The starting design is a nanobody against an endonuclease from Alphaproteobacteria.

Target sequence: MRTFEPTVYILASRYRGALYTGVTSDLLARIHQHRCGTFDGYAKRRGIESLVWFERHDDIEIAIRREKTIKRWSRQWKFNTIEASNREWRDLAVDLGFSPL

Starting nanobody: QVQLVESGGGLVQAGGSLRLSCAASGFTSGIVYMGWYRQAPGKQRELVAAISSSGNTLYADFVKGRFTISRGNAKNTVYLQMNSLSVEDTAVYYCATIRLLRTPNGLDTYWGQGTQVTVSS

This is the structural model for those sequences.
Amino acid sequence: MRTFEPTVYILASRYRGALYTGVTSDLLARIHQHRCGTFDGYAKRRGIESLVWFERHDDIEIAIRREKTIKRWSRQWKFNTIEASNREWRDLAVDLGFSPL
Amino acid sequence: QVQLVESGGGLVQAGGSLRLSCAASGFTSGIVYMGWYRQAPGKQRELVAAISSSGNTLYADFVKGRFTISRGNAKNTVYLQMNSLSVEDTAVYYCATIRLLRTPNGLDTYWGQGTQVTVSS
């Protein structure tokens, strides 16, 4: 039986800084790719590397729709969402085993 | 209780090989990621390799094709085959498991005690 882990995520450049919203089926690999600049060089060039929020889904289509919805949110709505679960904007990639930036 | 047991570390000459094993037990549900991390004295812990439950693999850039992560059959076991070892690979190697929860930012992470790998010239 195949395990499938679609995840919507938000990267930030700093506390309430520039944001990048994405969706992936493999969060660990995607964060590695972002840190190496091998996925989306735009985010890395702008220093948008800190993982500040993520949300696992059971269905890839639901995750894609969720990602598109979040992309349309105002900056303040994104801040409120991040701060509900990560008030200090900590880099959650450390919890995934990555070194601190 | 969840336990991760690493084995296979030791002393090896440069250019040599070691195979690390990690067995996870005590889980009530499936493990999504298993991986190997290392920490040399005075340095931060760093990802070496990871494998997902679907079999996707991930390697740090410094591995350069020298290491291979693999998963055991039906058990929550992973192996790290380490070839062409150099003194820079000397570190404590930790096994870890990671599961994503459905709550925002939800993680369930466990670490092993570590196994020493020492590469001599």
């Amino acid at each position: 039986m195949r395990t499938f882990e679609p995840t919507v995520y938000i990267l930030a450049s700093r506390y309430r800084g520039a944001l990048y919203t994405g969706v992936t089926s493999d969060l660990l690999a995607r964060i590695h790719q972002h840190r190496c600049g091998t996925f989306d060089g735009y985010a890395k060039r702008r220093g948008i590397e800190s993982l500040v929020w993520f949300e696992r889904h059971d269905d890839i289509e639901i995750a894609i729709r969720r990602e598109k919805t979040i992309k349309r949110w105002s900056r303040q709505w994104k801040f409120n969402t991040i701060e509900a679960s990560n008030r200090e904007w900590r880099d959650l990639a450390v919890d995934l085993g990555f070194s601190p930036l | 209780q969840v336990q991760l047991v690493e084995s296979g570390g030791g002393l090896v000459q440069a250019g040599g090989s070691l195979r690390l094993s990690c067995a996870a037990s005590g889980f009530t549900s499936g493990i999504v990621y298993m991986g190997w991390y290392r920490q040399a004295p005075g340095k931060q812990r760093e990802l070496v390799a990871a494998i997902s439950s679907s079999g996707n693999t991930l390697y740090a850039d410094f591995v350069k094709g020298r290491f291979t992560i693999s998963r055991g059959n039906a058990k929550n076991t992973v192996y790290l085959q380490m070839n062409s070892l150099s003194v820079e690979d000397t570190a404590v190697y930790y096994c870890a498991t990671i599961r994503l929860l459905r709550t925002p930012n939800g993680l369930d992470t466990y670490w092993g005690q570590g196994t020493q790998v020492t590469v001599s010239s």

All structures and binding effects here are computed by a model, not measured. Numbering is sequential along each chain, not by an antibody scheme.

In the binder's CDR3, Leu100, Asn105 and Leu107 lie along the target strand running from Trp53 to Arg56, while Ile98 meets target Leu96. In CDR1, Val32 rests against target Glu5, and Tyr33 against target Asp26 and Leu28. Leu58 of CDR2 covers target Leu28 and His32. Each variant is made from, and compared with, the reference: the best design so far, initially this one.

## Variant 1: N105G

What happens when N105G removes a CDR3 side chain?

Result: Predicted binding is about the same. Gly105 gives up asparagine's packing against target Trp53, Phe54 and Leu92 but keeps the backbone-to-backbone hydrogen bond with Phe54. The side chain therefore seems dispensable.

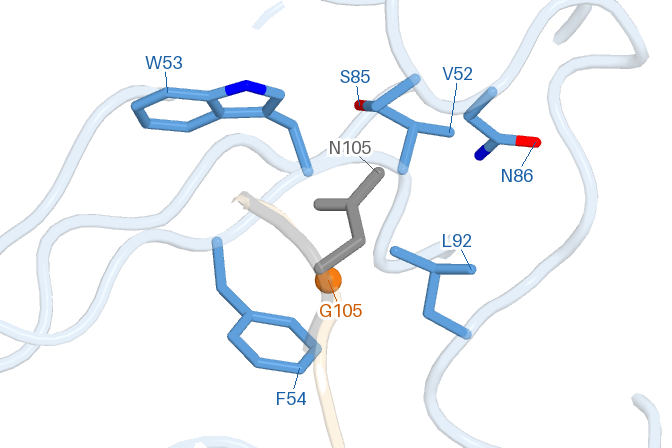
N105G beside target Trp53, Phe54 and Leu92, with the old residue gray, the new one orange and the target's residues blue. Each close-up shows one of several predicted models, with close polar atoms joined by dashes; the text follows the consensus of the predictions, so the two can differ.

## Variant 2: N105W

How does a large aromatic ring, N105W, fare at the same position?

Result: The variant is predicted to bind worse. Trp105 retains the backbone bond to target Phe54, but leans against target Ser85 instead of Trp53, Phe54 and Leu92. The indole may be too bulky to settle where asparagine sits.

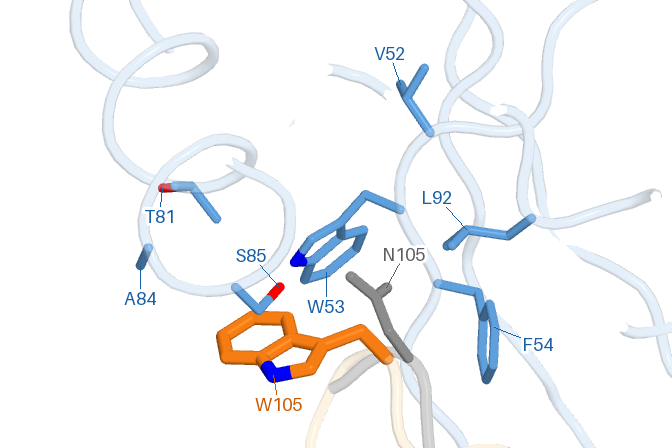
N105W near target Trp53, Phe54, Ser85 and Leu92.

## Variant 3: V32K

What does V32K do by placing a positive charge in CDR1, near target Glu5?

Result: The modelled interaction is essentially unchanged. Valine lies against Glu5, whereas lysine only grazes it and forms no salt bridge. Binder Leu100 picks up contact with Glu5, perhaps compensating.

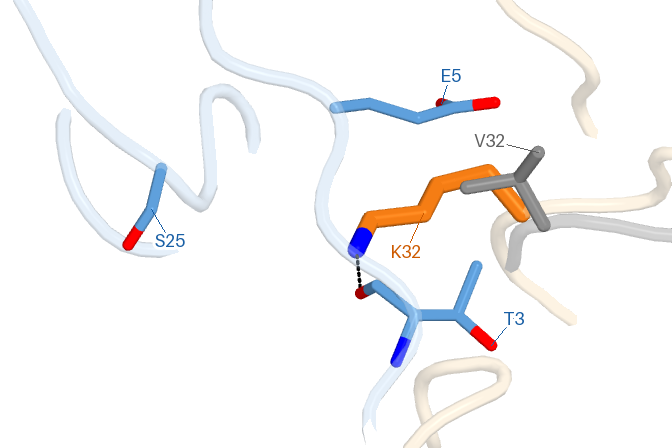
V32K with target Thr3, Glu5 and Ser25.

## Variant 4: N105R

How does the long, charged side chain of N105R compare with asparagine?

Result: It is predicted to destabilize the complex. Arg105 keeps the backbone bond to target Phe54, adding a salt bridge to target Asp95 and a hydrogen bond to the backbone of Ser85. However, it loses target Trp53 and approaches the like charge of Arg90. Bulk and repulsion plausibly outweigh the new bonds.

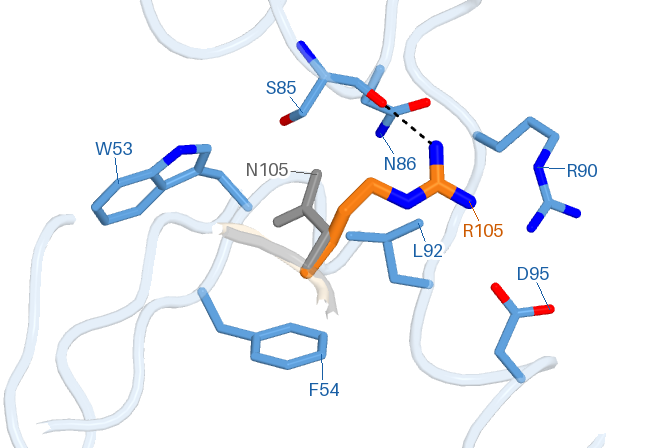
N105R among target Phe54, Ser85, Arg90 and Asp95.

## Variant 5: L100Q/P104T

What follows when L100Q/P104T makes CDR3 more polar?

Result: The modelled interaction gets weaker. Gln100 trades target Leu27 for Phe4 and loses its backbone hydrogen bond to Arg56, while Thr104, like the proline, makes little contact. The binder shifts, and its Asn105 loses the backbone pairing with target Phe54. Losing either leucine's hydrophobicity or proline's rigidity could be responsible.

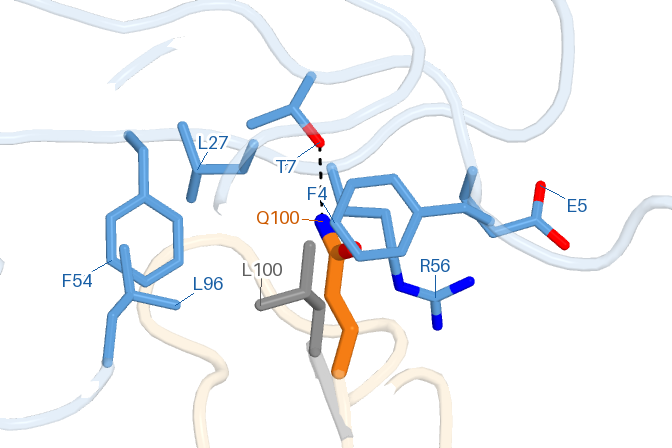
L100Q with target Phe4, Leu27 and Arg56.

## Variant 6: Y33H/L100D

What is the effect of Y33H/L100D, a smaller ring in CDR1 and an acid in CDR3?

Result: This variant is predicted to bind far worse. It cannot be placed reliably on the target, so no new contacts are available to explain the loss. Tyr33 and Leu100 of the reference touch target Leu28 and Leu27, respectively, and more polar replacements may suit those leucines poorly. Neither mutation is tested alone.

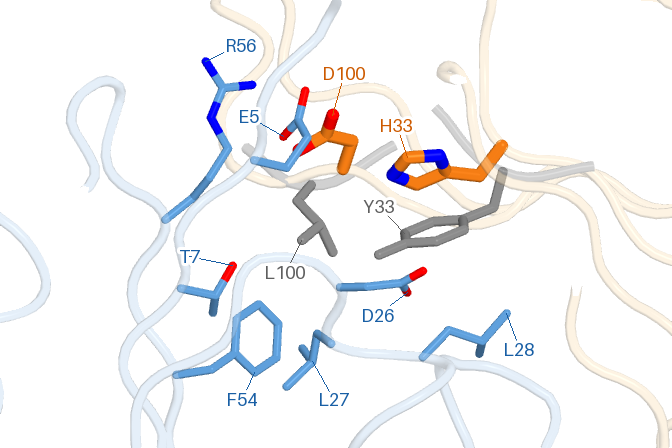
Y33H/L100D laid onto the reference pose, near target Asp26, Leu27, Leu28 and Arg56.

## Variant 7: Y33F/L107S

What if Y33F/L107S removes the tyrosine hydroxyl and shortens a CDR3 side chain?

Result: Predicted binding holds roughly level. Phe33 stays against target Leu28 without the hydrogen bonds to Asp26 and the Leu27 backbone. Ser107 hardly reaches target Phe54, Asp95 and Leu96, which leucine covers. New backbone bonds from binder Ser53 and Ser54 to target Thr3 may offset these losses.

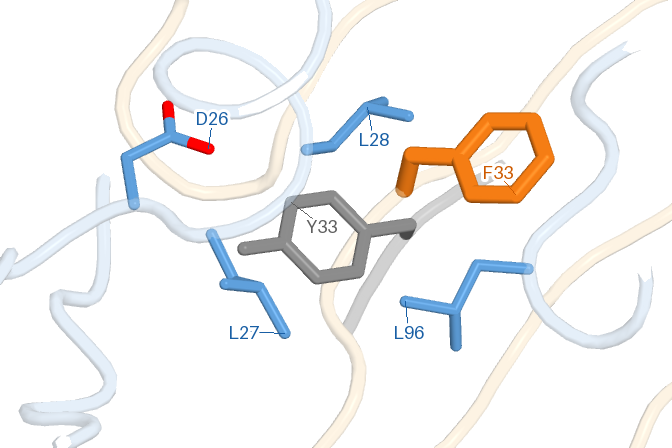
Y33F beside target Asp26, Leu27 and Leu28.

## Variant 8: L100Y

How does the interface respond to an aromatic ring in CDR3, L100Y?

Result: The complex is predicted to be about as stable. Tyr100 remains against target Arg56, though without the backbone hydrogen bond, and exchanges target Leu27 for Glu5 and Phe54. A sizeable, mostly nonpolar side chain may be all this position needs.

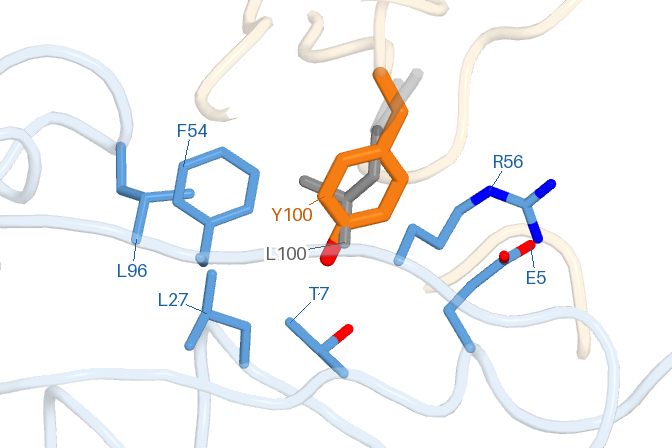
L100Y among target Glu5, Leu27, Phe54 and Arg56.

## Variant 9: R102G

What comes of removing a positive charge from CDR3 with R102G?

Result: The variant is predicted to bind better and becomes the reference. Binder Arg102 forms a salt bridge with target Asp58 but also sits close to target Arg56. Glycine has neither charge interaction and only brushes Arg56. Relief of repulsion is probably worth more than the salt bridge, although glycine's backbone freedom could also help.

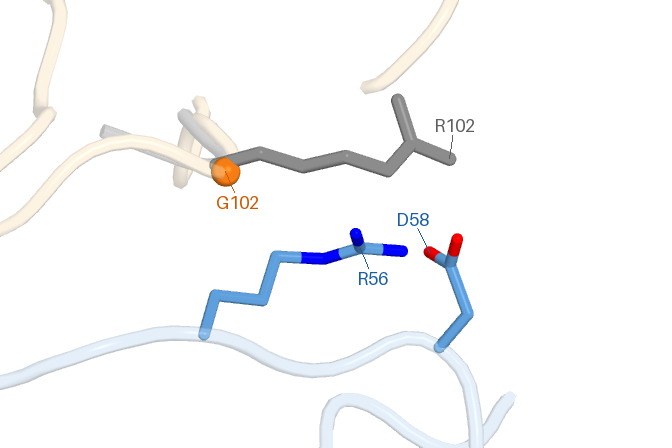
R102G near target Arg56 and Asp58.

## Variant 10: N56F

With R102G carried forward, what does N56F do in CDR2?

Result: The modelled interaction gets stronger, and N56F joins the reference. Asparagine scarcely reaches target Asp26, whereas phenylalanine lies across Leu28, Ala29 and His32 of a target helix. Covering this largely nonpolar patch is the likely benefit.

Nearby contacts rearrange too. Binder Ser52 takes over from Tyr33 in hydrogen bonding to target Asp26. Tyr33 now touches target Leu96, while binder Tyr37 loses its bond to that residue's backbone.

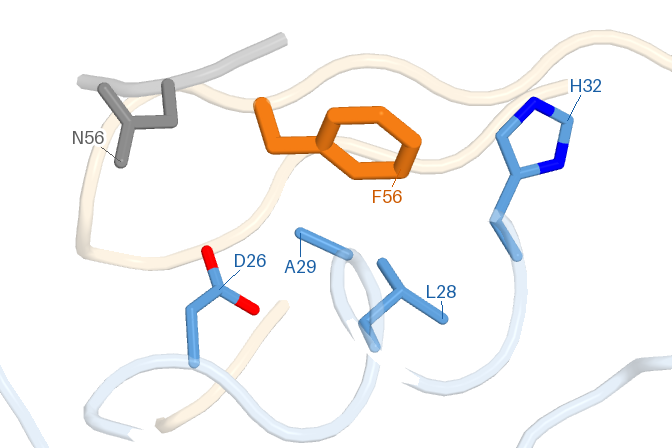
N56F with target Asp26, Leu28, Ala29 and His32.

## Variant 11: V32H/L101F

How do rings in CDR1 and CDR3, V32H/L101F, affect the complex?

Result: They make no clear difference to predicted binding. The binder's new histidine has less contact with target Glu5 than valine does. Phe101, like the leucine before it, merely skims target Arg56, so neither ring finds much surface to cover.

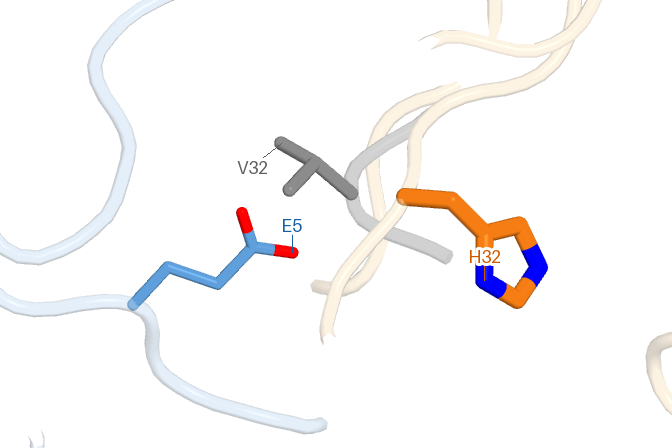
V32H next to target Glu5.

## Variant 12: L107S

What does L107S do as a single mutation?

Result: The modelled interaction stays about as strong. Serine largely gives up leucine's contact with target Phe54. Elsewhere, binder Gly30 and Ile31 engage target Glu5 and Met1, while binder Ser53 loses its bonds to target Thr3. As in variant 7, the interface seems able to adjust to a small side chain here.

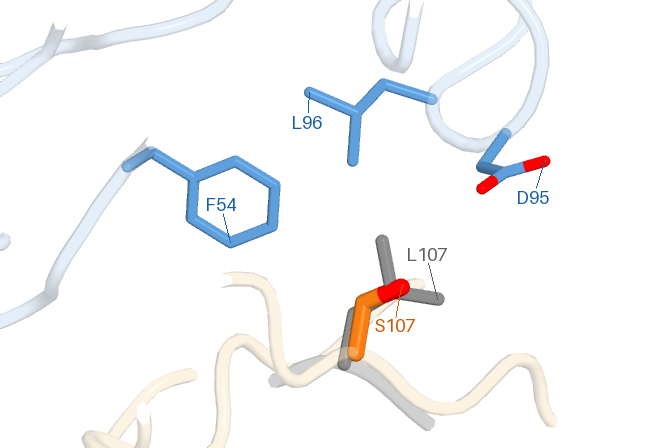
L107S facing target Phe54, Asp95 and Leu96.

## Variant 13: S52Y

What happens when S52Y adds another aromatic residue to CDR2?

Result: The mutation is predicted to destabilize the complex greatly. Tyr52 still touches target Leu28 and reaches Phe98, but serine's hydrogen bond to target Asp26 is gone. Binder Tyr33 and Tyr37 also lose their packing against target Leu96 and Gly97, and binder Ser53 its backbone bond to target Thr3. The ring probably displaces its neighbours at a site suited to a small polar group.

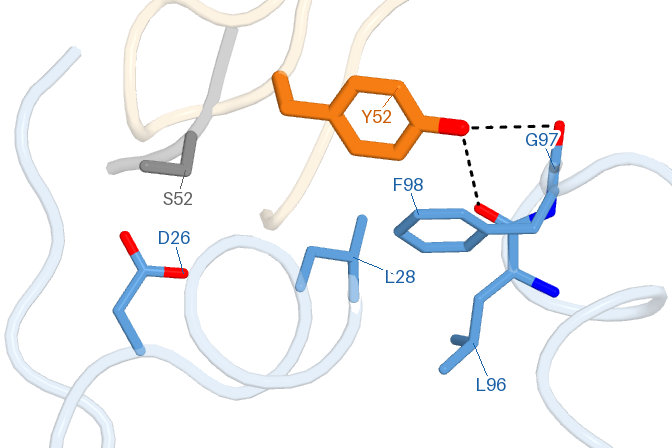
S52Y among target Asp26, Leu28 and Phe98.

## Variant 14: T109D

How does a negative charge near the end of CDR3, T109D, fare?

Result: Predicted binding is much the same. Neither threonine nor aspartate keeps a lasting contact with the target, which suggests that this position lies outside the working interface.

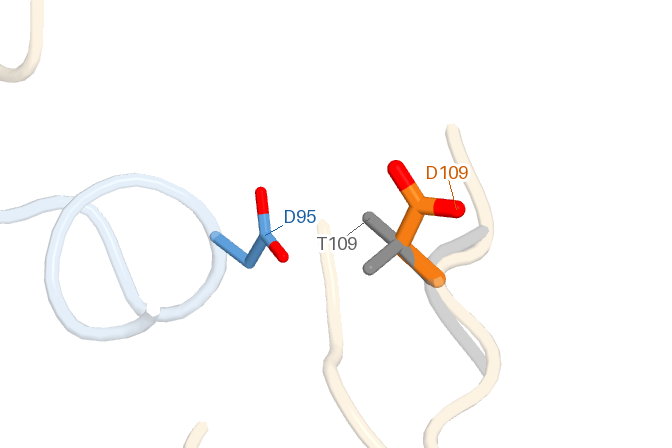
T109D with target Asp95.

## Variant 15: V32I/I98V

What if V32I/I98V adds a carbon in CDR1 and removes one in CDR3?

Result: The variant is predicted to bind far better, and both mutations enter the reference. Ile32 rests on target Glu5 as valine does, while Val98 mostly withdraws from target Leu96. Binder Phe27 and Ile31 gain contact with target Met1, and the backbone of binder Gly30 bonds to Glu5. Meanwhile, binder Tyr37 leaves target Gly97, and binder Ser53 loses some bonding to target Thr3.

CDR1 may now sit better against the target's N-terminus. Yet variant 12 shows similar changes without a predicted gain, so the contacts do not fully explain the effect, and neither mutation can take the credit alone.

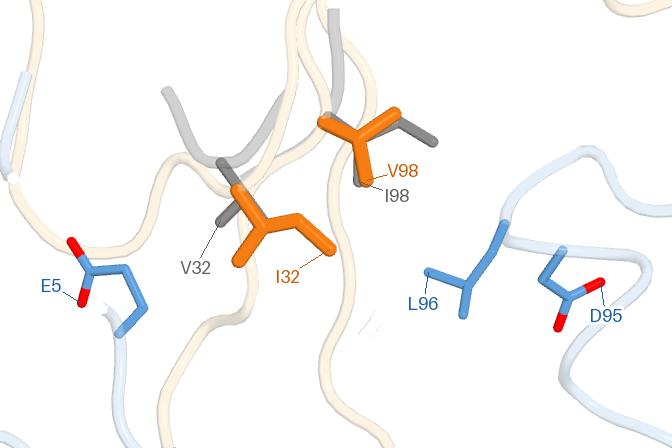
V32I/I98V with target Glu5, Asp95 and Leu96.

## Variant 16: L107H

How does the polar ring of L107H compare with leucine?

Result: The predicted stability of the complex is practically unchanged. Histidine covers the same target residues, Phe54, Asp95 and Leu96, again suggesting a tolerant position.

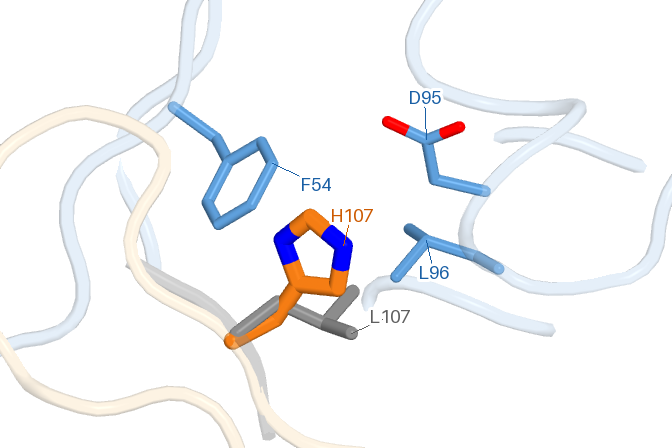
L107H beside target Phe54, Asp95 and Leu96.

## Variant 17: S29N

What does a longer polar side chain, S29N, do in CDR1?

Result: The variant is predicted to bind about equally well, so the reference stands. Serine lightly touches target Glu5 and Arg56, whereas asparagine lies against target Arg2, a contact that apparently adds little.

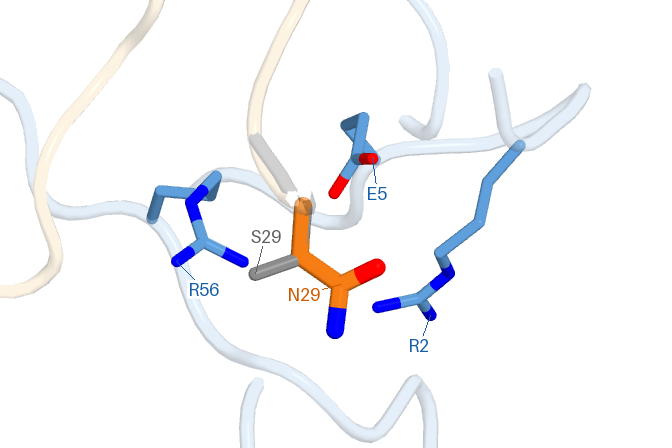
S29N near target Arg2, Glu5 and Arg56.

## What the target wants

The best design overall is variant 15, which carries V32I/N56F/I98V/R102G and is predicted to bind far better than the start.

Final nanobody: QVQLVESGGGLVQAGGSLRLSCAASGFTSGIIYMGWYRQAPGKQRELVAAISSSGFTLYADFVKGRFTISRGNAKNTVYLQMNSLSVEDTAVYYCATVRLLGTPNGLDTYWGQGTQVTVSS

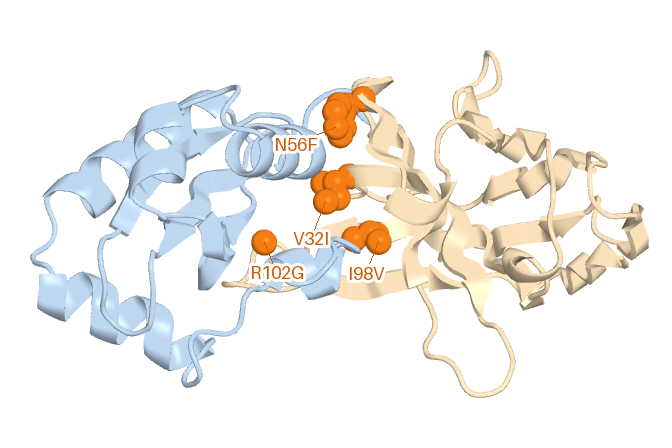
The final complex, with the target pale blue, the binder pale orange and the side chains that differ from the start as orange spheres.

In CDR2, the predictions favor an aromatic residue at binder position 56, covering target Leu28, Ala29 and His32, and a small hydrogen-bonding one at 52, facing target Asp26. In CDR1, they favor tyrosine or phenylalanine at 33, against target Leu28. They also favor binder Ile32 combined with Val98 in CDR3, with CDR1 lying against target Met1 and Glu5.

Along the target's Trp53 to Arg56 strand, the predictions favor leucine or tyrosine at binder position 100, glycine over arginine at 102, and a compact residue at 105 whose backbone pairs with target Phe54. Binder positions 29, 101, 107 and 109 tolerate the substitutions tried. The changes to avoid are bulk at 52 or 105, a positive charge beside target Arg56 and, judging only from paired mutations, strongly polar or acidic residues at 100.